# Tuning a minibinder against adenylyl-sulfate kinase

The target is adenylyl-sulfate kinase from Staphylococcus carnosus, an enzyme of sulfate assimilation. The site spans several loops and helices, where hydrophobic side chains sit among charged ones.

Target sequence: MVKSQNITWHDSEVTKNERQEKNGHKSVVLWFTGLSGSGKSTISVALEKALFERGVRSYRLDGDNIRHGLNNNLGFSPEDRKENIRRIGEVSKLLSDAGLITLTAFISPYREDRDHVREILEDGEFVEVYTKASVAACEERDPKQLYKKVRAGEIKNFTGIDAPYEAPEDPEIIVDTEENSVEEAVEQIIQYLEDQKVI

Starting binder, 83 residues: QNFDFTEENAFSVTPEEIESMTAEEFISYMKIFAKAYKEHGGGGDSDDSEIAKKAKEILSKIAKIIIDYEDDEAADLFEEYFN

A model of the two together, with the target as the first chain:
């Protein structure tokens, strides 16, 4: 939320460009989006490790750490879901300004909310990574049997499981996790970053 | 909100009350519900009492929230308590 007018901006002697030059890479926000079970967390964890081994300065925002700290006063309402994403976007902006490649792996189901994060970042700074997988594939992977319990407990159901998810219309990267391994997905993302001269 | 979570009222919590919980409250509720579930409703798929039905519906709601919000701590507790 922006409310201020006629405020004095404090210029820093150390600029984002200078940080990027010293780091040897640009700063971007890798914003993973996709269904629960689509591979967002697994791929982002593996990517963070791969970037670290390459000397890239990165930071992955952990969903539990955010929920139990920065967002510990939010519940599970639609309004709180939107505010959760807004806060994560603002943190991501600060980390990018600090020179880091930031990784976020939240479902972030609504295009409007993801587009707001894109809007507060510079051109090319928001890299939307869509982990594409069908609901059926996500349910089959179900390692903690969560989908199974949802299915088992629904009486009036068959429509109550389908939480709205609005797939990106024009993401920078699509990773089809039904056709690609975690390693292949990480290689695809790294190749994109090299092609864009980020790393 | 401020809920008085006890084993005695664990099955009376509404979907709306669950949705209004913070992450910390949700974890606390899951622990209390699991204890009540083991004592009253955890025994059988063949139990079709009203208590067993309510327990199953709450369990489904808990699982759906965990999926929708990818709460890893809650997911770990869910696996421990209900699988």
């Amino acid at each position: 939320m922006v409310k201020s007018q006629n405020i004095t901006w404090h210029d820093s002697e150390v600029t984002k460009n200078e940080r990027q030059e010293k780091n040897g890479h640009k700063s971007v926000v890798l914003w993973f989006t996709g269904l629960s079970g689509s591979g967002k967390s697994t791929i982002s964890v593996a990517l963070e490790k791969a970037l670290f081994e390459r000397g890239v300065r990165s930071y992955r925002l952990d969903g539990d750490n955010i929920r139990h700290g920065l967002n510990n006063n939010l519940g599970f309402s639609p309004e709180d879901r939107k505010e959760n994403i807004r806060r994560i976007g603002e943190v991501s902006k600060l980390l990018s300004d600090a020179g880091l490649i930031t990784l976020t792996a939240f479902i972030s189901p609504y295009r409007e909310d993801r587009d707001h994060v894109r809007e507060i970042l510079e051109d090319g700074e928001f890299v939307e990574v869509y982990t594409k997988a069908s609901v059926a594939a996500c349910e089959e992977r179900d390692p903690k049997q969560l989908y199974k319990k949802v299915r088992a407990g629904e009486i009036k159901n068959f429509t109550g499981i389908d939480a709205p998810y609005e797939a990106p219309e024009d993401p920078e990267i699509i990773v089809d996790t039904e056709e690609n391994s975690v390693e292949e997905a990480v290689e695809q993302i790294i190749q994109y970053l090299e092609d864009q001269k980020v790393i | 909100q401020n809920f008085d979570f006890t084993e005695e009222n664990a099955f009376s919590v509404t979907p709306e009350e669950i949705e209004s919980m913070t992450a910390e409250e949700f974890i606390s509720y899951m622990k209390i519900f699991a204890k009540a579930y083991k004592e009253h409703g955890g025994g059988g798929d063949s139990d079709d009492s009203e208590i067993a039905k309510k327990a199953k519906e709450i369990l489904s709601k808990i699982a759906k929230i965990i999926i929708d919000y990818e709460d890893d701590e809650a997911a770990d507790l869910f696996e421990e308590y209900f699988n």

Initially, binder helices 1 to 3 gather around target F76, while helices 3 and 4 meet target L146. The loop between those last two helices lies against target K40, D64 and R67.

All structures and effects here are computed, so each verdict reflects a predicted interface rather than an experiment. Every trial modifies the current lead and is compared with it.

## Trial 1: S to D at position 46, E to K at position 57, Y to F at position 69

These swaps are predicted to be neutral, and the starting design stays. In helix 3, binder F69 loses tyrosine's hydrogen bond to the target F76 backbone, but its ring still rests on target F76 and R81. The hydroxyl therefore looks dispensable. Positions 46 and 57 make no lasting contact.

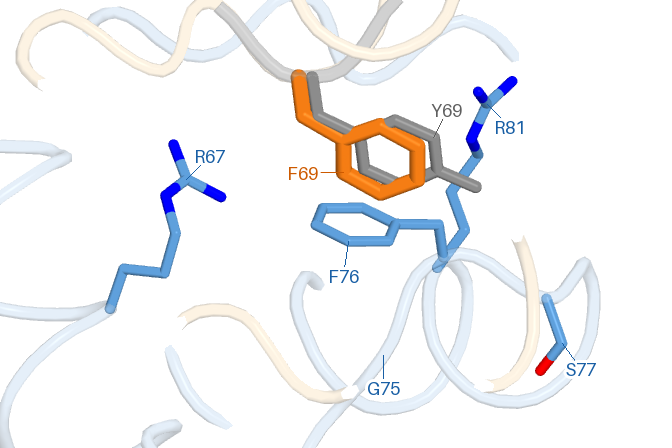
Y to F at position 69 beside target F76 and R81, with the old side chain gray, the new one orange and target residues blue. Here and below, any dashes link polar atoms that lie close in one sampled model; the text follows the consensus of the predictions, so the two can differ.

## Trial 2: I to Y at position 27, D to Y at position 76, E to F at position 79

The variant ranks worse and is dropped. In helix 4, binder D76 forms a salt bridge with target K144, whereas Y76 finds no stable partner. Binder F79 spreads from target K144 onto Q145, L146 and K149, and binder Y27 grazes target H68. The lost charge pair may outweigh the added packing.

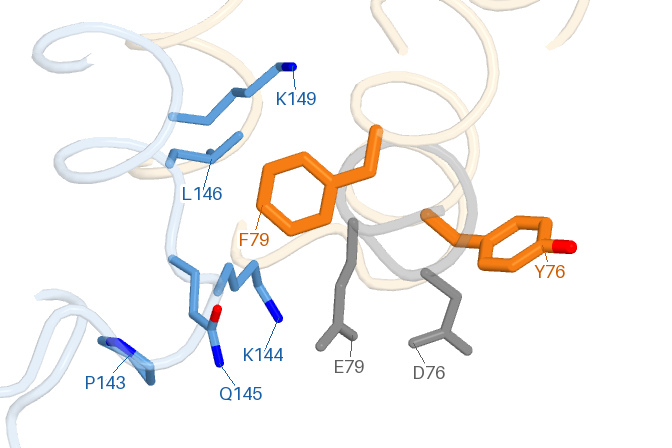
E to F at position 79 and D to Y at position 76, near target K144, Q145, L146 and K149.

## Trial 3: K to R at position 31, S to A at position 60, Y to F at position 69

This design is predicted to bind better and becomes the current lead. In helix 3, binder A60 gives up serine's hydrogen bond to the target V150 backbone and nestles against V150 and G153. Binder F69 behaves as before, and R31 stays off the interface. Since F69 came with no gain earlier, a methyl group suiting this nonpolar spot is a plausible explanation, though it is not tested alone.

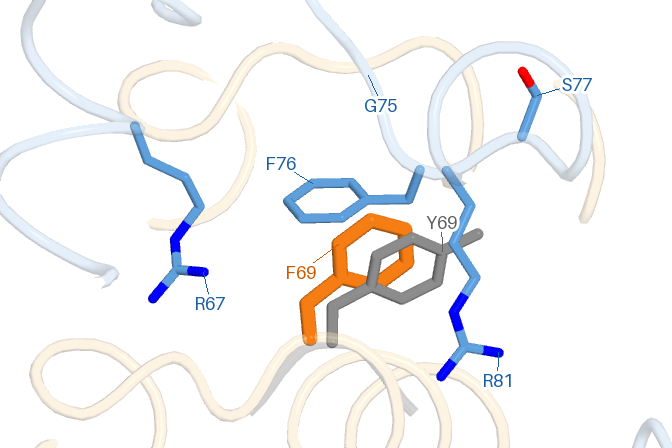
Y to F at position 69, with target R67, F76 and R81.

## Trial 4: E to K at position 57, F to Y at position 69, D to S at position 72

Predicted affinity is about the same, so nothing is kept. Binder Y69 hydrogen-bonds to the backbone of target F76 and S77, and binder K57 reaches target I155. At the start of helix 4, S72 replaces a like-charge approach to target D64 with a hydrogen bond. Neighbouring binder E73, however, loses its bonds to target D64 and H68, perhaps cancelling the gains.

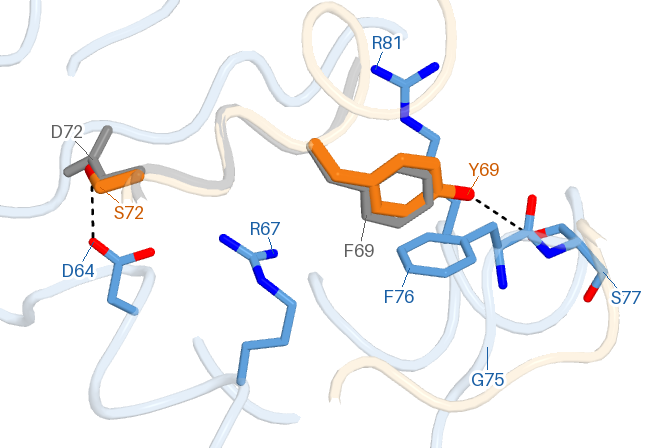
F to Y at position 69 and D to S at position 72, near target D64, F76 and S77.

## Trial 5: K to Q at position 53, D to F at position 71, E to F at position 79

Predicted affinity is higher, and all three swaps enter the current lead. In the binder's loop, D71 pairs with target R67 but sits close to the target's acidic D64. F71 surrenders the salt bridge and lies against target D64, R67 and F76, plausibly relieving repulsion while burying more surface. Binder F79 adds contact with target Q145, and binder Q53 only brushes target K156. This trial cannot divide the credit.

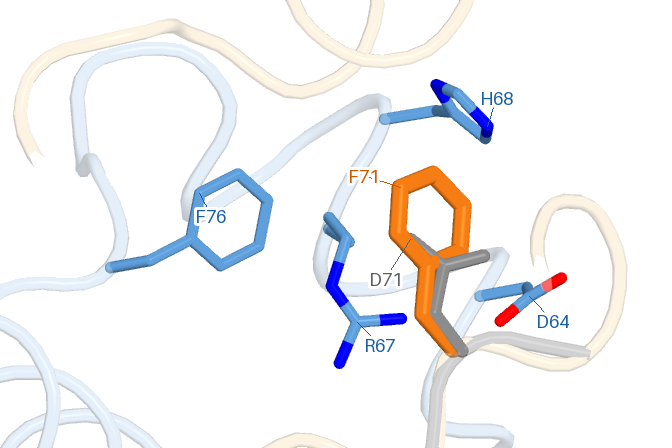
D to F at position 71 among target D64, R67, H68 and F76.

## Trial 6: Y to F at position 29, G to A at position 42, A to S at position 63

The result ranks level with the current lead and is set aside. Binder S63, in helix 3, touches target L146 just as alanine does, suggesting that either small residue fits. Positions 29 and 42 have no consistent target partner.

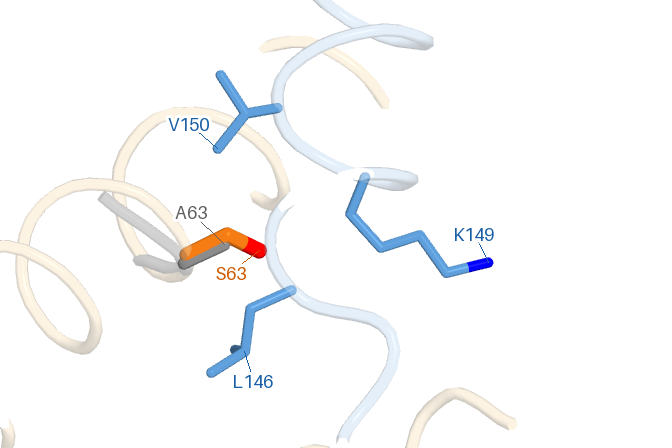
A to S at position 63, near target L146, K149 and V150.

## Trial 7: I to L at position 18, A to P at position 23, K to L at position 61

Together these are predicted to be neutral, leaving the current lead in place. At the start of helix 2, binder P23 keeps contact with target R67 and adds N72. Binder L61 meets target I155, while position 18 still only skims target F76. Binder K64 and D68 lose packing, which may offset the additions.

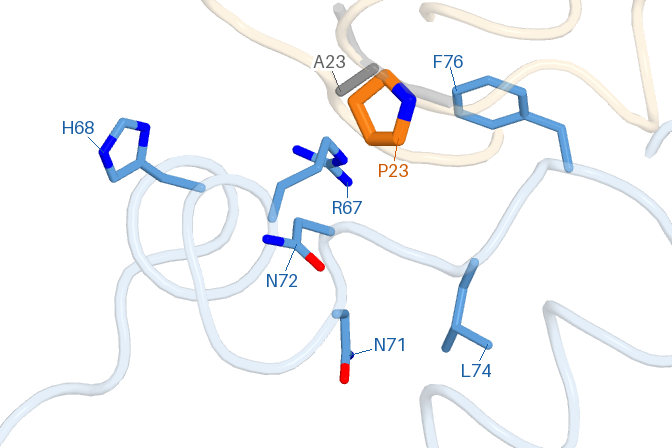
A to P at position 23, beside target R67 and N72.

## Trial 8: K to I at position 64, F to W at position 69, F to N at position 78

This variant is predicted to bind far worse and is discarded. It cannot be placed reliably on the target, so only the old contacts are informative. Binder K64 hydrogen-bonds to the target I161 backbone, binder F69 fits against target F76 and R81, and binder F78 covers target L146 and K149. A lost bond, an oversized ring or a polar group on a hydrophobic patch could each contribute.

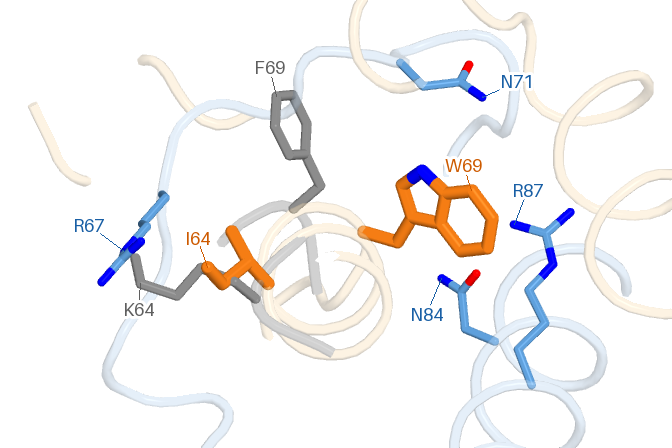
F to W at position 69 and K to I at position 64, with the old binder overlaid on the new pose near target R67, N71, N84 and R87.

## Trial 9: A to S at position 63, E to D at position 70, F to T at position 79

The combination is predicted to be deleterious and is not kept. In the binder's loop, D70 retains the salt bridge to target K40 but hydrogen-bonds to target S36 instead of the I107 backbone. Binder T79 scarcely reaches target K144, and binder S63 has only glancing contacts. The shorter acid and the thinner packing are both possible causes.

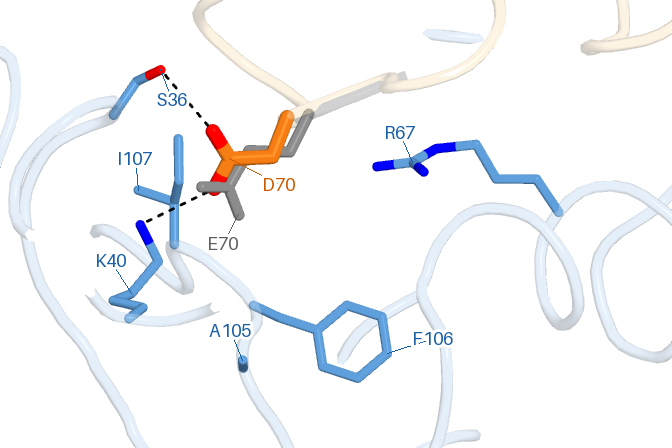
E to D at position 70, with target S36, K40 and I107.

## Trial 10: Q to K at position 53, D to S at position 72, F to E at position 79

The ranking hardly moves, and the current lead stands. Binder E79 still leans on target K144, binder S72 keeps the backbone bond to target D64, and binder K53 approaches the like-charged target K156. Two swaps from trial 5 are reversed here without evident cost. That points to binder F71 as the source of the earlier gain, although S72 complicates the comparison.

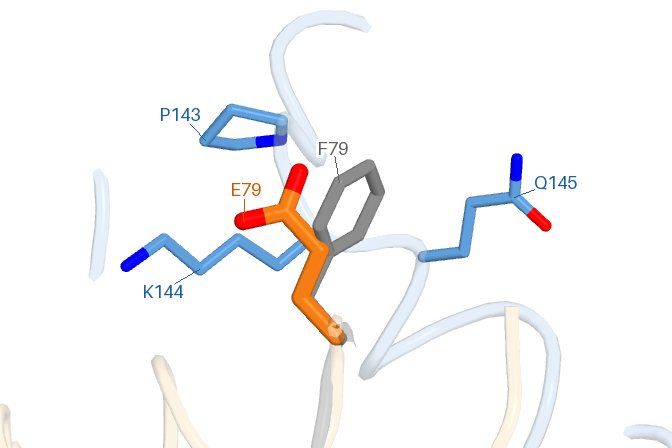
F to E at position 79, beside target P143, K144 and Q145.

## Trial 11: E to S at position 8, A to P at position 23, L to M at position 59

This design ranks slightly better, and its swaps are carried forward. Binder P23 again adds target N72, and binder F71 now also touches target H68. In helix 3, M59 rests on target K149 as leucine does, while binder S8 has no lasting contact. Proline often suits a helix's first turn, but it also appears in neutral trial 7, so the small gain has no clear single cause.

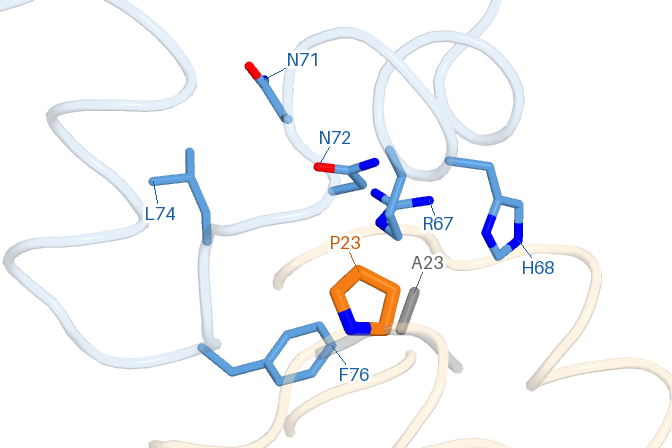
A to P at position 23, near target R67, H68 and N72.

## Trial 12: Q to K at position 53, F to Q at position 71, F to Y at position 78

Predicted affinity is far lower, and the variant is dropped. Binder Q71 keeps contact with target F76 but loses D64, R67 and H68. Binder Y78 preserves the packing against target L146 and K149, and binder K53, again near target K156, was tolerated in trial 10. Losing the ring at 71 is thus the likeliest cause, though the new hydroxyl at 78 may contribute.

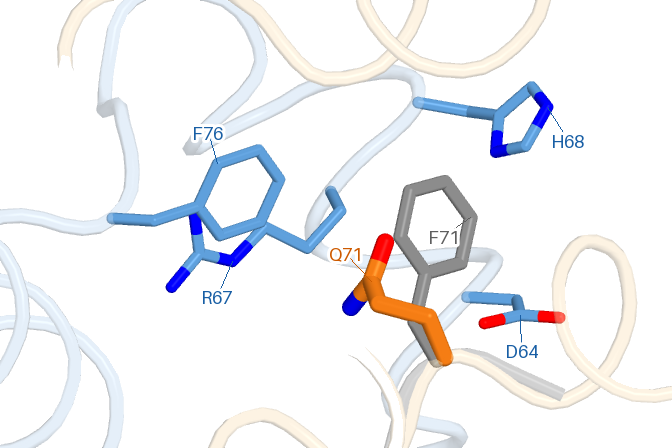
F to Q at position 71 among target D64, R67, H68 and F76.

## Trial 13: A to W at position 63, A to R at position 75, F to D at position 82

With these swaps the design is predicted to bind worse, so none survives. Binder W63 extends from target L146 to K149 and I155, but binder M59 and A60 lose their packing, as though the bulky ring props helix 3 away. In helix 4, R75 brings positive charge beside target K144, and D82 pairs with target K149 while approaching the acidic E154. Crowding and repulsion may both matter.

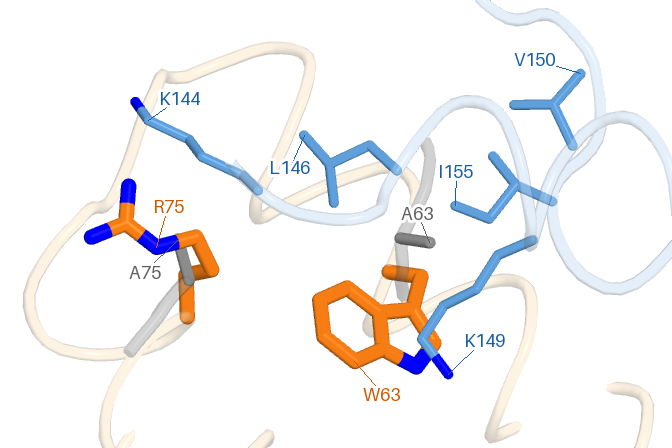
A to W at position 63 and A to R at position 75, near target K144, L146, K149 and I155.

## Trial 14: I to L at position 18, E to K at position 39, E to D at position 70

The variant ranks worse and is not adopted. Binder L18 remains at the fringe of target F76, and binder K39 has no stable partner. Binder D70 keeps its bonds to target K40 and I107 and adds one to S36, so its contacts do not explain the decline. Still, both trials containing D70 rank worse, suggesting that glutamate's extra reach suits this spot.

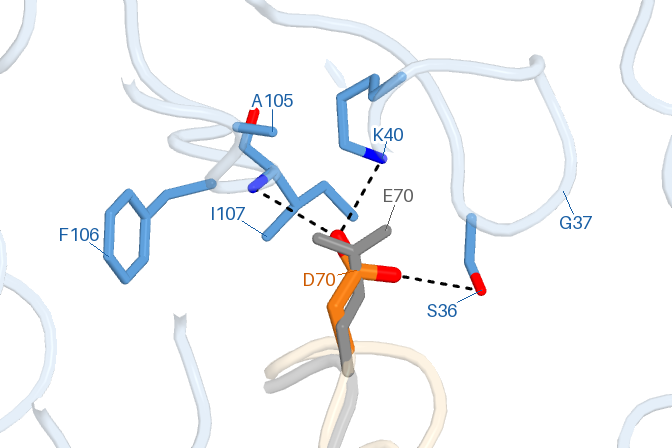
E to D at position 70, beside target S36, K40 and I107.

## The final design

The best design comes from trial 11 and also carries the swaps of trials 3 and 5. It ranks far better than the start, with a confidently predicted interface.

Final sequence: QNFDFTESNAFSVTPEEIESMTPEEFISYMRIFAKAYKEHGGGGDSDDSEIAQKAKEIMAKIAKIIIDFEFDEAADLFFEYFN

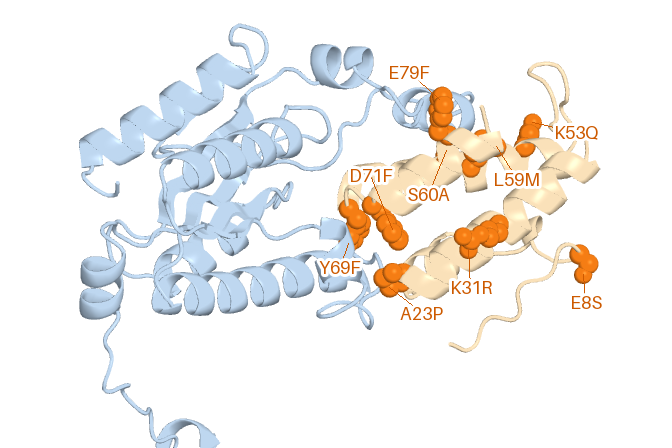
The final complex, with the target pale blue, the binder pale orange and side chains that differ from the start as orange spheres.

## What this target wants

The predictions favor an interface centred on binder positions 69 to 71: phenylalanine or tyrosine at 69 against target F76 and R81, glutamate at 70 reaching target K40, and phenylalanine at 71 across target D64, R67, H68 and F76.

Around this centre, binder E19, F26 and I65 meet target F76, and binder I66 and I67 cover target L146, although none of these is varied. The best-ranked design also has small residues at 60 and 63, phenylalanine at 78 and aspartate at 76 opposite target K144. Position 72 appears to accept aspartate or serine, and 79 phenylalanine or glutamate.

Because swaps come in groups, the cautions are inferences. The predictions disfavor shortening the acid at 70, putting a polar residue at 71, adding bulk at 63, and removing the acid or adding a positive charge beside target K144. Tryptophan at 69 combined with isoleucine at 64 and asparagine at 78 is also best avoided.